# Mutating an antibody against a bacterial DUF433 protein

The target is a DUF433 domain-containing protein from bacteria.

Target sequence: MIDRITANPRILGGKPIIRGTRLSVEFILDLLASDVTEEEILEDYSHLTKDDIHACLRYAARSCKNEIYVEFGSVAA

Starting antibody Fv, with heavy (H:) and light (L:) chains each numbered sequentially: VH: EVKLVESGGGLVKPGGSLKLSCTASGIGISHLYLSWVRQIPEKRLEWVASIDPDSFALYPDSVKGRFTISRDNVRNILYLQMSSLRSEDTALYYCARGQDLAYWGQGTLVTVSS VL: DIVMTQAAFSNPVTLGTSASISCRSTKSIVDSDGRTMLYWYLQKPGQSPQLLIYQLSNRFSGVPDRFSSSGSGTDFTLRISRVEAEDVGVYYCAQNLTLRPTFGGGTKLEIK

In silico complex, binder last:
């Protein structure tokens, strides 16, 4: 799998983005979580491919793989 | 039904300013990729601005520094602020949705004449 | 700056026959994923442009299969089989390789 996710400190403060774009992994995941389908995303963002959207999902899954959730008091948003 | 409706066109003198609006209905614009495209009376189409969901804008050299694209996600309106207008800016101005320019409004006419 | 060139008029066609419209770019419009970023739009009389074909050969939703498009990285052809009266208008090719689209001058489809 070609690495399609990168970070550039000059783009969106260094958030993970799809290579060659200004579209963050967070933006794509928020759309999917809001019941926007992959087909609907590609209709507006046609320069993306299905592999780009799947790369966002894999990036998130990899990030969760190494995390252990620990409850603290209040957490800043 | 999703609709894009442009307004704000009119007659303006060279050097003047004009602000165009594109009102979207049937869909919120906050997550959309949006553009302005103009059509010169001799039928030529020319892209003049695009804006992404984070309000990052792109312009061709022909209008860069004179035109500003912006969005108001609360009112669901896309804007084009035009300044230092020239006769060659005379055109029918369309707003368009999507990176493929897949959906277009009906256009608003801007005439720049002495 | 990628320039798209079209002839201003097609050869007039008889209803029910085929038409072809040519378009040329000054350089390759193939992206890093191998997609040719070529687009066709139709502007019918008195209407806004409408998208027909995206990324070389894909028909946009609602576009009849009598429209097809093919080409190389710089030379492109839109074909319309069985031309109908509602196909009259101006056909624009465009490239959108870097989200800075440029359009051809348009080719008017004429019916005999």
């Amino acid at each position: 799998m070609i690495d399609r996710i990168t970070a550039n400190p000059r783009i969106l403060g260094g958030k993970p983005i799809i290579r060659g774009t200004r579209l963050s992994v967070e933006f794509i995941l928020d759309l999917l979580a809001s019941d926007v389908t992959e087909e609907e995303i590609l209709e507006d963002y046609s320069h993306l491919t299905k592999d780009d959207i799947h790369a966002c999902l894999r990036y998130a899954a990899r990030s969760c793989k190494n995390e252990i959730y620990v409850e603290f008091g209040s957490v800043a948003a | 039904e999703v609709k894009l409706v442009e307004s704000g066109g009119g007659l303006v003198k060279p050097g003047g300013s004009l602000k165009l609006s594109c009102t979207a209905s049937g869909i919120g614009i906050s997550h959309l990729y949006l553009s302005w495209v103009r059509q010169i009376p001799e039928k030529r189409l020319e892209w003049v601005a695009s804006i992404d969901p984070d309000s990052f804008a792109l312009y061709p050299d022909s209008v860069k520094g004179r035109f500003t694209i912006s969005r108001d996600n609360v009112r669901n309106i896309l804007y084009l602020q035009m300044s230092s207008l020239r006769s060659e800016d005379t055109a029918l101005y369309y707003c368009a949705r999507g990176q493929d320019l897949a959906y277009w409004g009906q256009g608003t006419l801007v005439t720049v004449s002495s | 700056d990628i320039v798209m060139t079209q002839a201003a008029f097609s050869n007039p066609v008889t209803l029910g026959t085929s038409a072809s419209i040519s378009c040329r770019s000054t350089k390759s419009i193939v992206d890093s994923d191998g997609r040719t970023m070529l687009y066709w739009y139709l502007q019918k009389p008195g209407q806004s442009p409408q998208l027909l074909i995206y990324q070389l050969s894909n028909r946009f939703s609602g576009v009849p299969d009598r429209f097809s498009s093919s080409g190389s990285g710089t030379d492109f052809t839109l074909r319309i089989s069985r031309v109908e009266a509602e196909d009259v208008g101006v056909y624009y090719c465009a490239q959108n390789l870097t989200l800075r689209p440029t359009f051809g001058g348009g080719t008017k489809l004429e019916i005999k």

Every structure and every verdict on binding here comes from computation, not from experiment.

1. What does phenylalanine do in place of H:Leu32? In the starting design, our current lead, this CDR-H1 leucine only grazes the target's Asp44 and Tyr45. The mutant comes out far behind in the prediction. The model cannot place it on the target with confidence, perhaps because a wide, rigid ring fits poorly here.

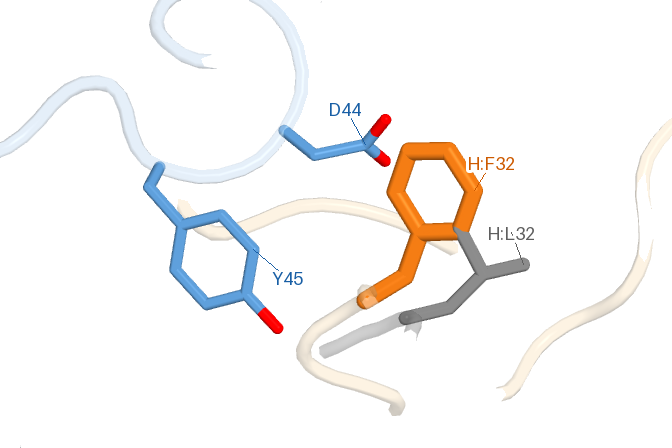
Phenylalanine (orange) in place of H:Leu32 (gray), overlaid on the earlier pose beside the target's Asp44 and Tyr45 (blue). Each close-up shows one of several predicted models, with close polar atoms joined by dashes; some don't hold up in repeat predictions, and the text doesn't count them.

2. How does valine fare in place of H:Phe56? This CDR-H2 ring lies against Arg22, in a target loop. By the model, the variant is much less likely to bind, and no reliable pose emerges. An aromatic face pairs well with arginine's flat, charged tip, which short, branched valine probably cannot cover.

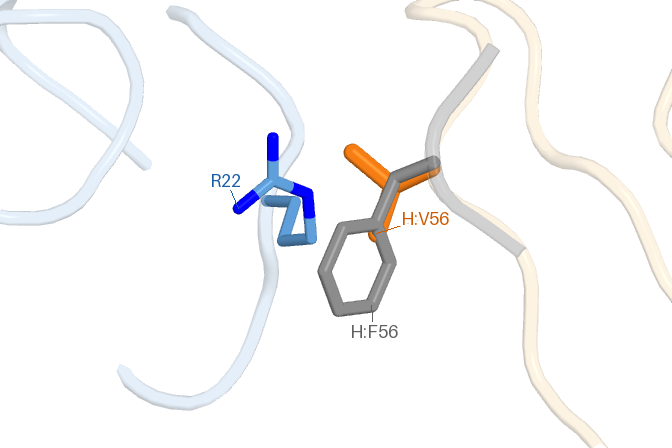
Valine in place of H:Phe56, overlaid on the earlier pose with the target's Arg22.

3. What about glycine in place of H:Tyr103? The tyrosine, at the end of CDR-H3, rests on the target's helical Glu43 and hydrogen-bonds to it. The prediction puts this mutant far behind, with its position on the target uncertain. Removing the whole side chain may leave a gap and loosen the loop.

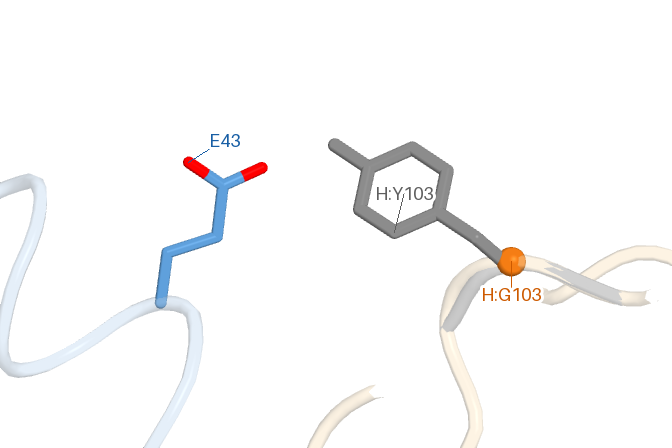
Glycine in place of H:Tyr103, overlaid on the earlier pose with the target's Glu43.

4. What happens with histidine in place of H:Arg97? This CDR-H3 arginine forms a salt bridge with Asp44 on a target helix. Binding becomes much less likely by the model, which finds no convincing arrangement for the complex. Histidine is shorter and mostly uncharged, so it probably cannot sustain the bridge.

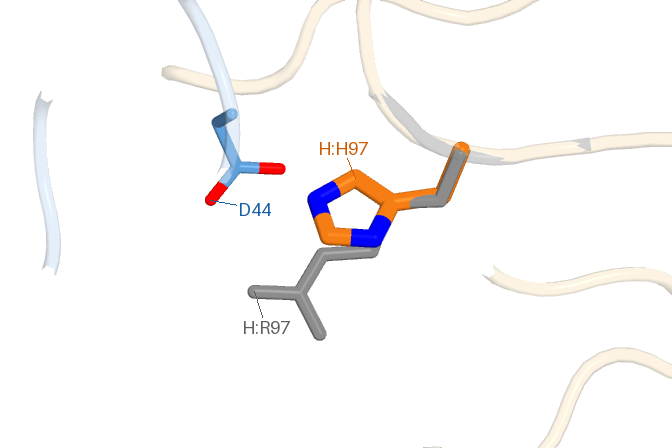
Histidine in place of H:Arg97, overlaid on the earlier pose with the target's Asp44.

5. How does aspartate do in place of L:Asn96? This CDR-L3 residue uses its backbone to hydrogen-bond to the target's His47. The variant falls far behind in the prediction and has no dependable pose. A backbone bond could survive the swap, so the cause may be the new negative charge, facing an already acidic part of the target.

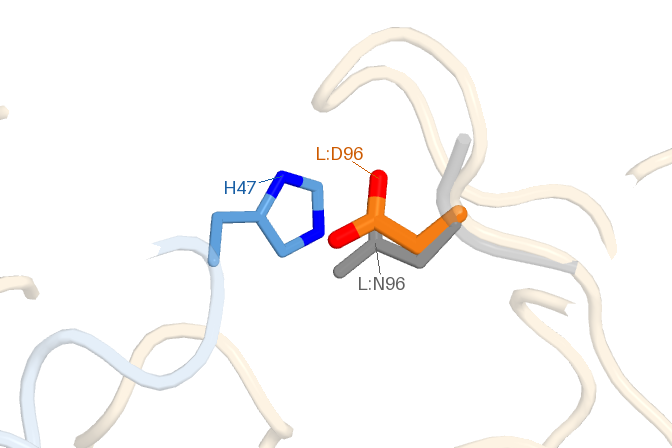
Aspartate in place of L:Asn96, overlaid on the earlier pose with the target's His47.

6. What does tryptophan bring in place of H:Tyr103? The tyrosine offers the target's Glu43 both a hydrogen bond and close contact. This mutant comes out ahead in the prediction and becomes the current lead. Its new ring only brushes Glu43 and Asp44, and the hydrogen bond is gone, so the contacts do not explain the gain. Taken with the glycine result, it suggests that aromatic bulk matters more than the hydroxyl.

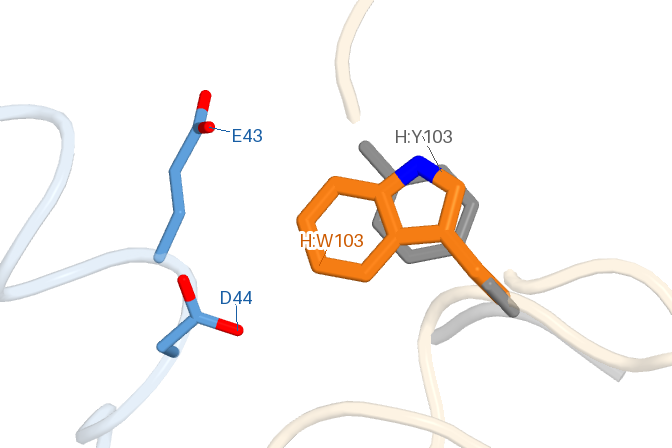
Tryptophan in place of H:Tyr103, with the target's Glu43 and Asp44.

7. What follows from histidine in place of H:Pro53? The proline, in CDR-H2, sits against the target's Phe27 and Tyr45. By the model, the variant is more likely to bind, and it takes over as the current lead. Histidine keeps the Phe27 contact and hydrogen-bonds to Tyr45 through its backbone. H:Asp54 trades contact with the target's Leu12 for a salt bridge to Arg22, while H:Arg97 settles against Asp44. Replacing rigid proline may let the loop adjust while still presenting a ring to Phe27.

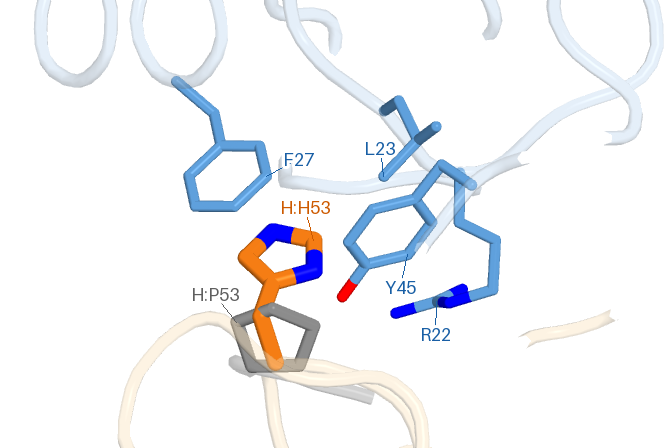
Histidine in place of H:Pro53, with the target's Arg22, Leu23, Phe27 and Tyr45.

8. How does lysine perform in place of H:Gln99? This CDR-H3 glutamine pairs backbone to backbone with the target's Asp44, lies against Tyr45 and His47, and hydrogen-bonds to the backbone of Ser46 and His47. The mutant lands far behind in the prediction. Lysine keeps the pairing and packing and bonds to the His47 side chain, but loses the bonds to the Ser46 and His47 backbone. L:Asp33 also loses its salt bridge with the target's Arg4. Glutamine's amide, which both donates and accepts hydrogen bonds, probably suits this loop better than a charged amine.

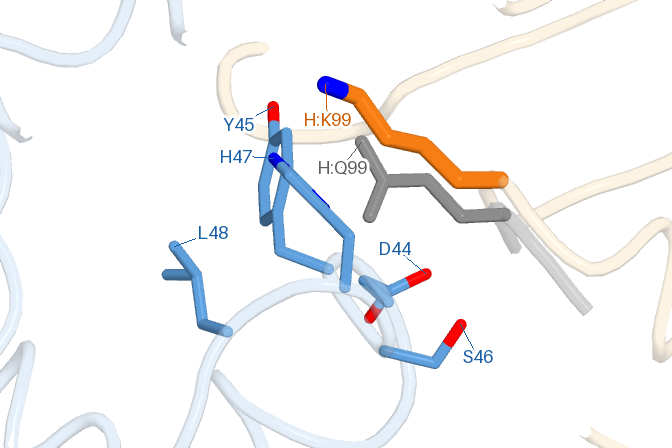
Lysine in place of H:Gln99, with the target's Asp44 through Leu48.

9. What is the effect of alanine in place of H:Gly98? This CDR-H3 glycine has only slight contact with the target's Glu43 and Asp44. The model rates the variant much less likely to bind and cannot settle on a pose. The contacts offer no explanation for so large an effect from a methyl group.

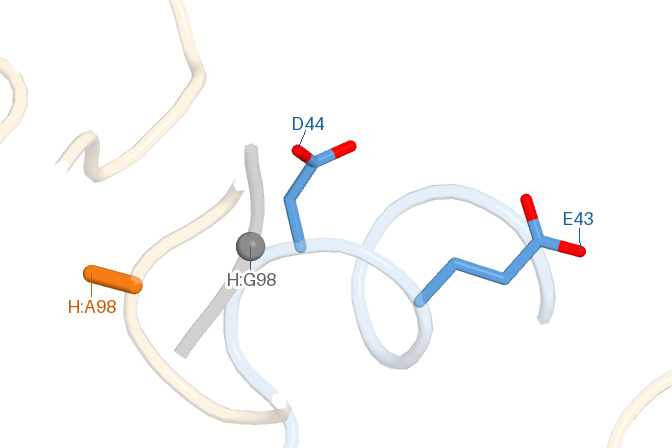
Alanine in place of H:Gly98, overlaid on the earlier pose with the target's Glu43 and Asp44.

10. Where does asparagine in place of H:Phe56 leave the design? The phenylalanine still leans on the target's Arg22. The mutant comes out behind in the prediction, though less severely than with valine. Asparagine stays against Arg22, but H:Asp52 and H:Asp54 lose their salt bridges to that arginine, and H:Trp103 loses contact with Glu43. The phenylalanine ring may hold Arg22 where the aspartates can reach it.

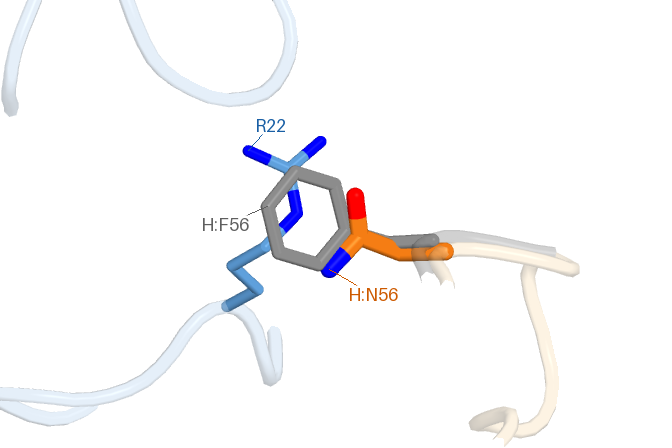
Asparagine in place of H:Phe56, with the target's Arg22.

11. What about lysine in place of H:Gly98? The glycine just skims the target's acidic Glu43 and Asp44. By the model, this design is much less likely to bind. Lysine presses against both acids and forms a salt bridge with Glu43, but H:Arg97 loses its packing against Asp44, H:Gln99 its packing against His47, and H:His53 its bond to Tyr45. The long side chain may gain its bridge at its neighbors' expense.

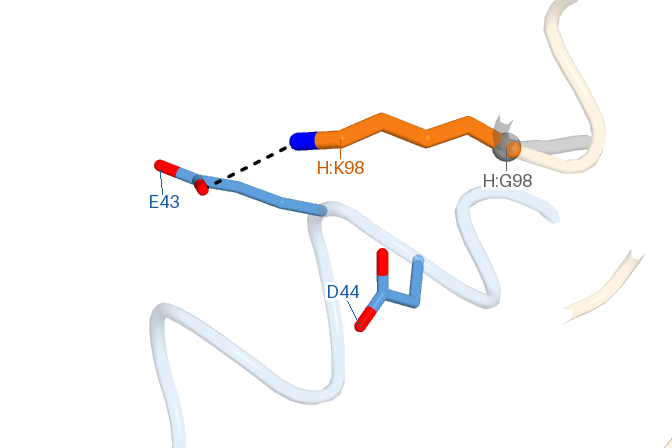
Lysine in place of H:Gly98, with the target's Glu43 and Asp44.

12. And how does serine fare in place of H:Gly98? Again the mutation replaces a residue at the fringe of the target's Glu43 and Asp44. The prediction is about level with the current lead, which keeps glycine. Serine nestles against Asp44 without altering other contacts. Glycine is evidently not essential, and a small polar group may suit these acids better than alanine's methyl.

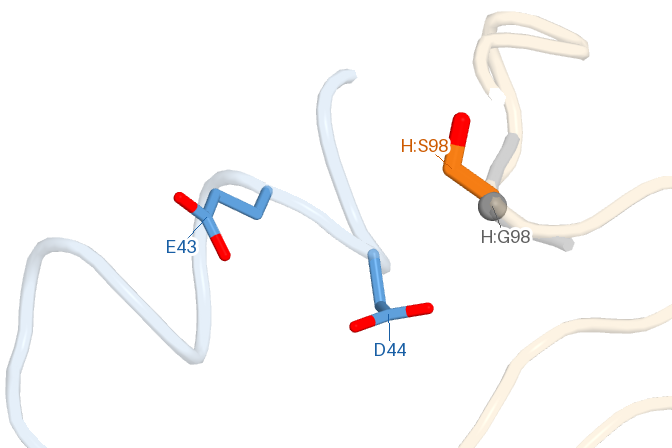
Serine in place of H:Gly98, with the target's Glu43 and Asp44.

13. What does methionine do in place of H:Asp54? This CDR-H2 aspartate forms a salt bridge with the target's Arg22. Modelled binding is about as likely as before, and the aspartate stays. Methionine lies against the target's Leu12 instead, while H:His53 loses its Tyr45 bond and H:Arg97 its packing against Asp44. A hydrophobic contact may roughly compensate for the lost bridge.

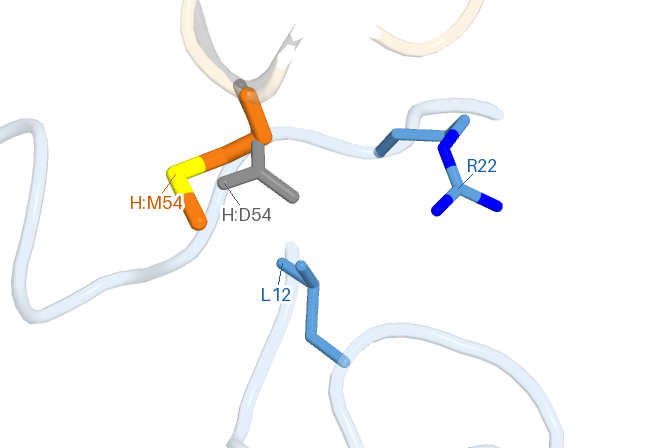
Methionine in place of H:Asp54, with the target's Leu12 and Arg22.

14. What happens with arginine in place of H:Ala102? This CDR-H3 alanine makes no consistent contact with the target. The mutant pulls ahead in the prediction and becomes the current lead. Arginine lies along the target's Glu43 and hydrogen-bonds to its backbone. H:Asp54 regains Leu12, while the H:His53 bond to Tyr45 and the H:Arg97 packing against Asp44 drop out. The gain probably comes from reaching the acidic helix with a long, positive side chain, although it forms no salt bridge.

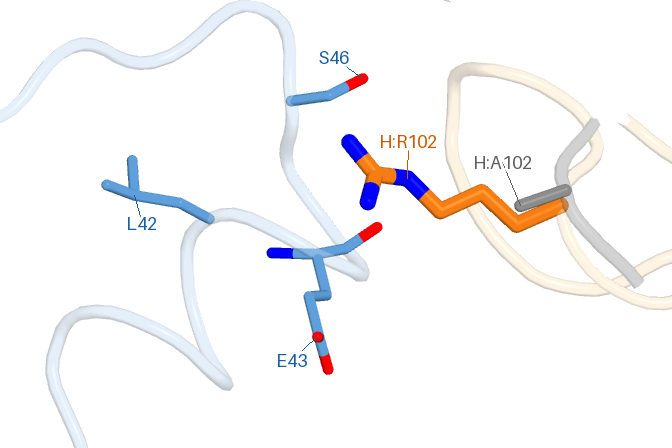
Arginine in place of H:Ala102, with the target's Leu42, Glu43 and Ser46.

15. How does lysine do in place of H:Leu32? The leucine makes glancing contact with the target's Asp44 and Tyr45. The two designs come out about even in the prediction, so leucine remains. Lysine rests against Asp44 without a salt bridge. The H:His53 bond and H:Arg97 packing return, while H:Asp54 lets go of Leu12. A flexible chain seems to fit where phenylalanine's ring may not.

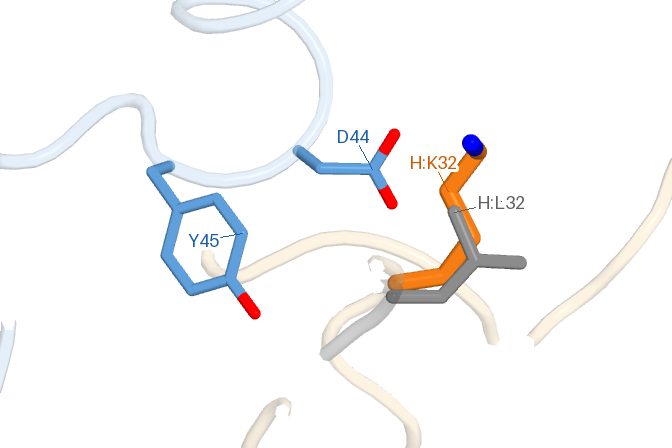
Lysine in place of H:Leu32, with the target's Asp44 and Tyr45.

16. What comes of histidine in place of L:Gln55? This CDR-L2 glutamine hydrogen-bonds to the backbone of the target's Ser46. The model sees little difference in the likelihood of binding, and the current lead stands. Histidine preserves the bond and adds contact with Ser46, suggesting that either polar side chain can do the job.

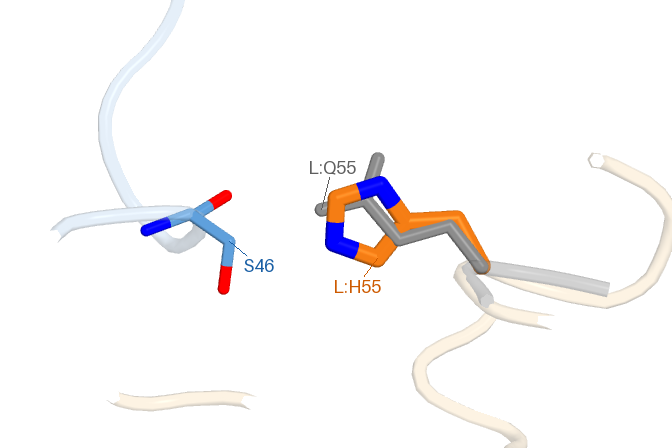
Histidine in place of L:Gln55, with the target's Ser46.

17. What does arginine do in place of H:Gln99? The glutamine pairs with the target's Asp44 backbone, touches Tyr45 and bonds to the backbone of Ser46 and His47. The variant ends up far behind in the prediction. Arginine keeps the pairing and lies against Tyr45 and His47, and L:Arg35 gains contact with His47. As with lysine, however, the bonds to the Ser46 and His47 backbone vanish, which points to the amide as the key feature.

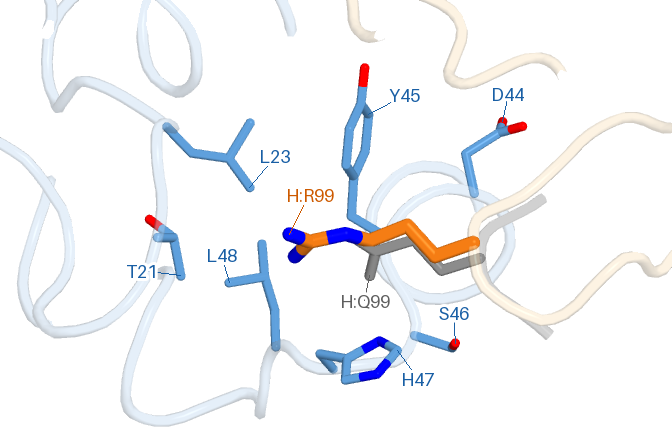
Arginine in place of H:Gln99, with the target's Thr21, Leu23 and Asp44 through Leu48.

The best design overall carries histidine in place of H:Pro53, arginine in place of H:Ala102 and tryptophan in place of H:Tyr103. It comes out far ahead of the start in the prediction, with a confidently modelled interface.

Final sequence: VH: EVKLVESGGGLVKPGGSLKLSCTASGIGISHLYLSWVRQIPEKRLEWVASIDHDSFALYPDSVKGRFTISRDNVRNILYLQMSSLRSEDTALYYCARGQDLRWWGQGTLVTVSS VL: DIVMTQAAFSNPVTLGTSASISCRSTKSIVDSDGRTMLYWYLQKPGQSPQLLIYQLSNRFSGVPDRFSSSGSGTDFTLRISRVEAEDVGVYYCAQNLTLRPTFGGGTKLEIK

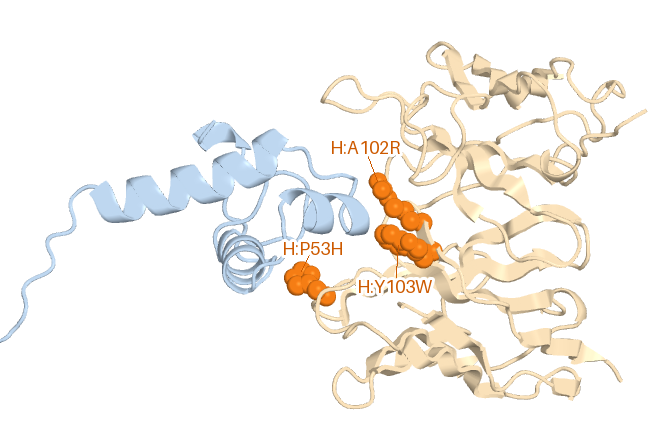
The final complex, with the target in pale blue, the antibody in pale orange and the mutated side chains as orange spheres.

So what does this target want? The predictions favor a close grip on its Glu43 to Leu48 stretch. At the acidic helix, they favor H:Arg97 bridging to Asp44, with long, positive H:Arg102 and large, aromatic H:Trp103 against Glu43. Along the following loop, they favor the neutral amide of H:Gln99 and a hydrogen-bond donor at L:55. L:Asn96 bonds to His47, and L:Arg35, which was never mutated, also holds the loop's backbone.

Around the target's Arg22, the model prefers aromatic H:Phe56 beside the salt bridge from H:Asp52, while H:54 can be aspartate or methionine. It favors histidine over proline at H:53, which in the final design touches the target's Leu23 and Phe27.

The predictions argue against a positive side chain at H:99, aspartate at L:96, histidine at H:97, a bulky ring at H:32, and removing the ring at H:56 or H:103. At H:98 they favor glycine or serine over alanine or lysine, so even beside the target's acids, a new salt bridge does not guarantee better predicted binding.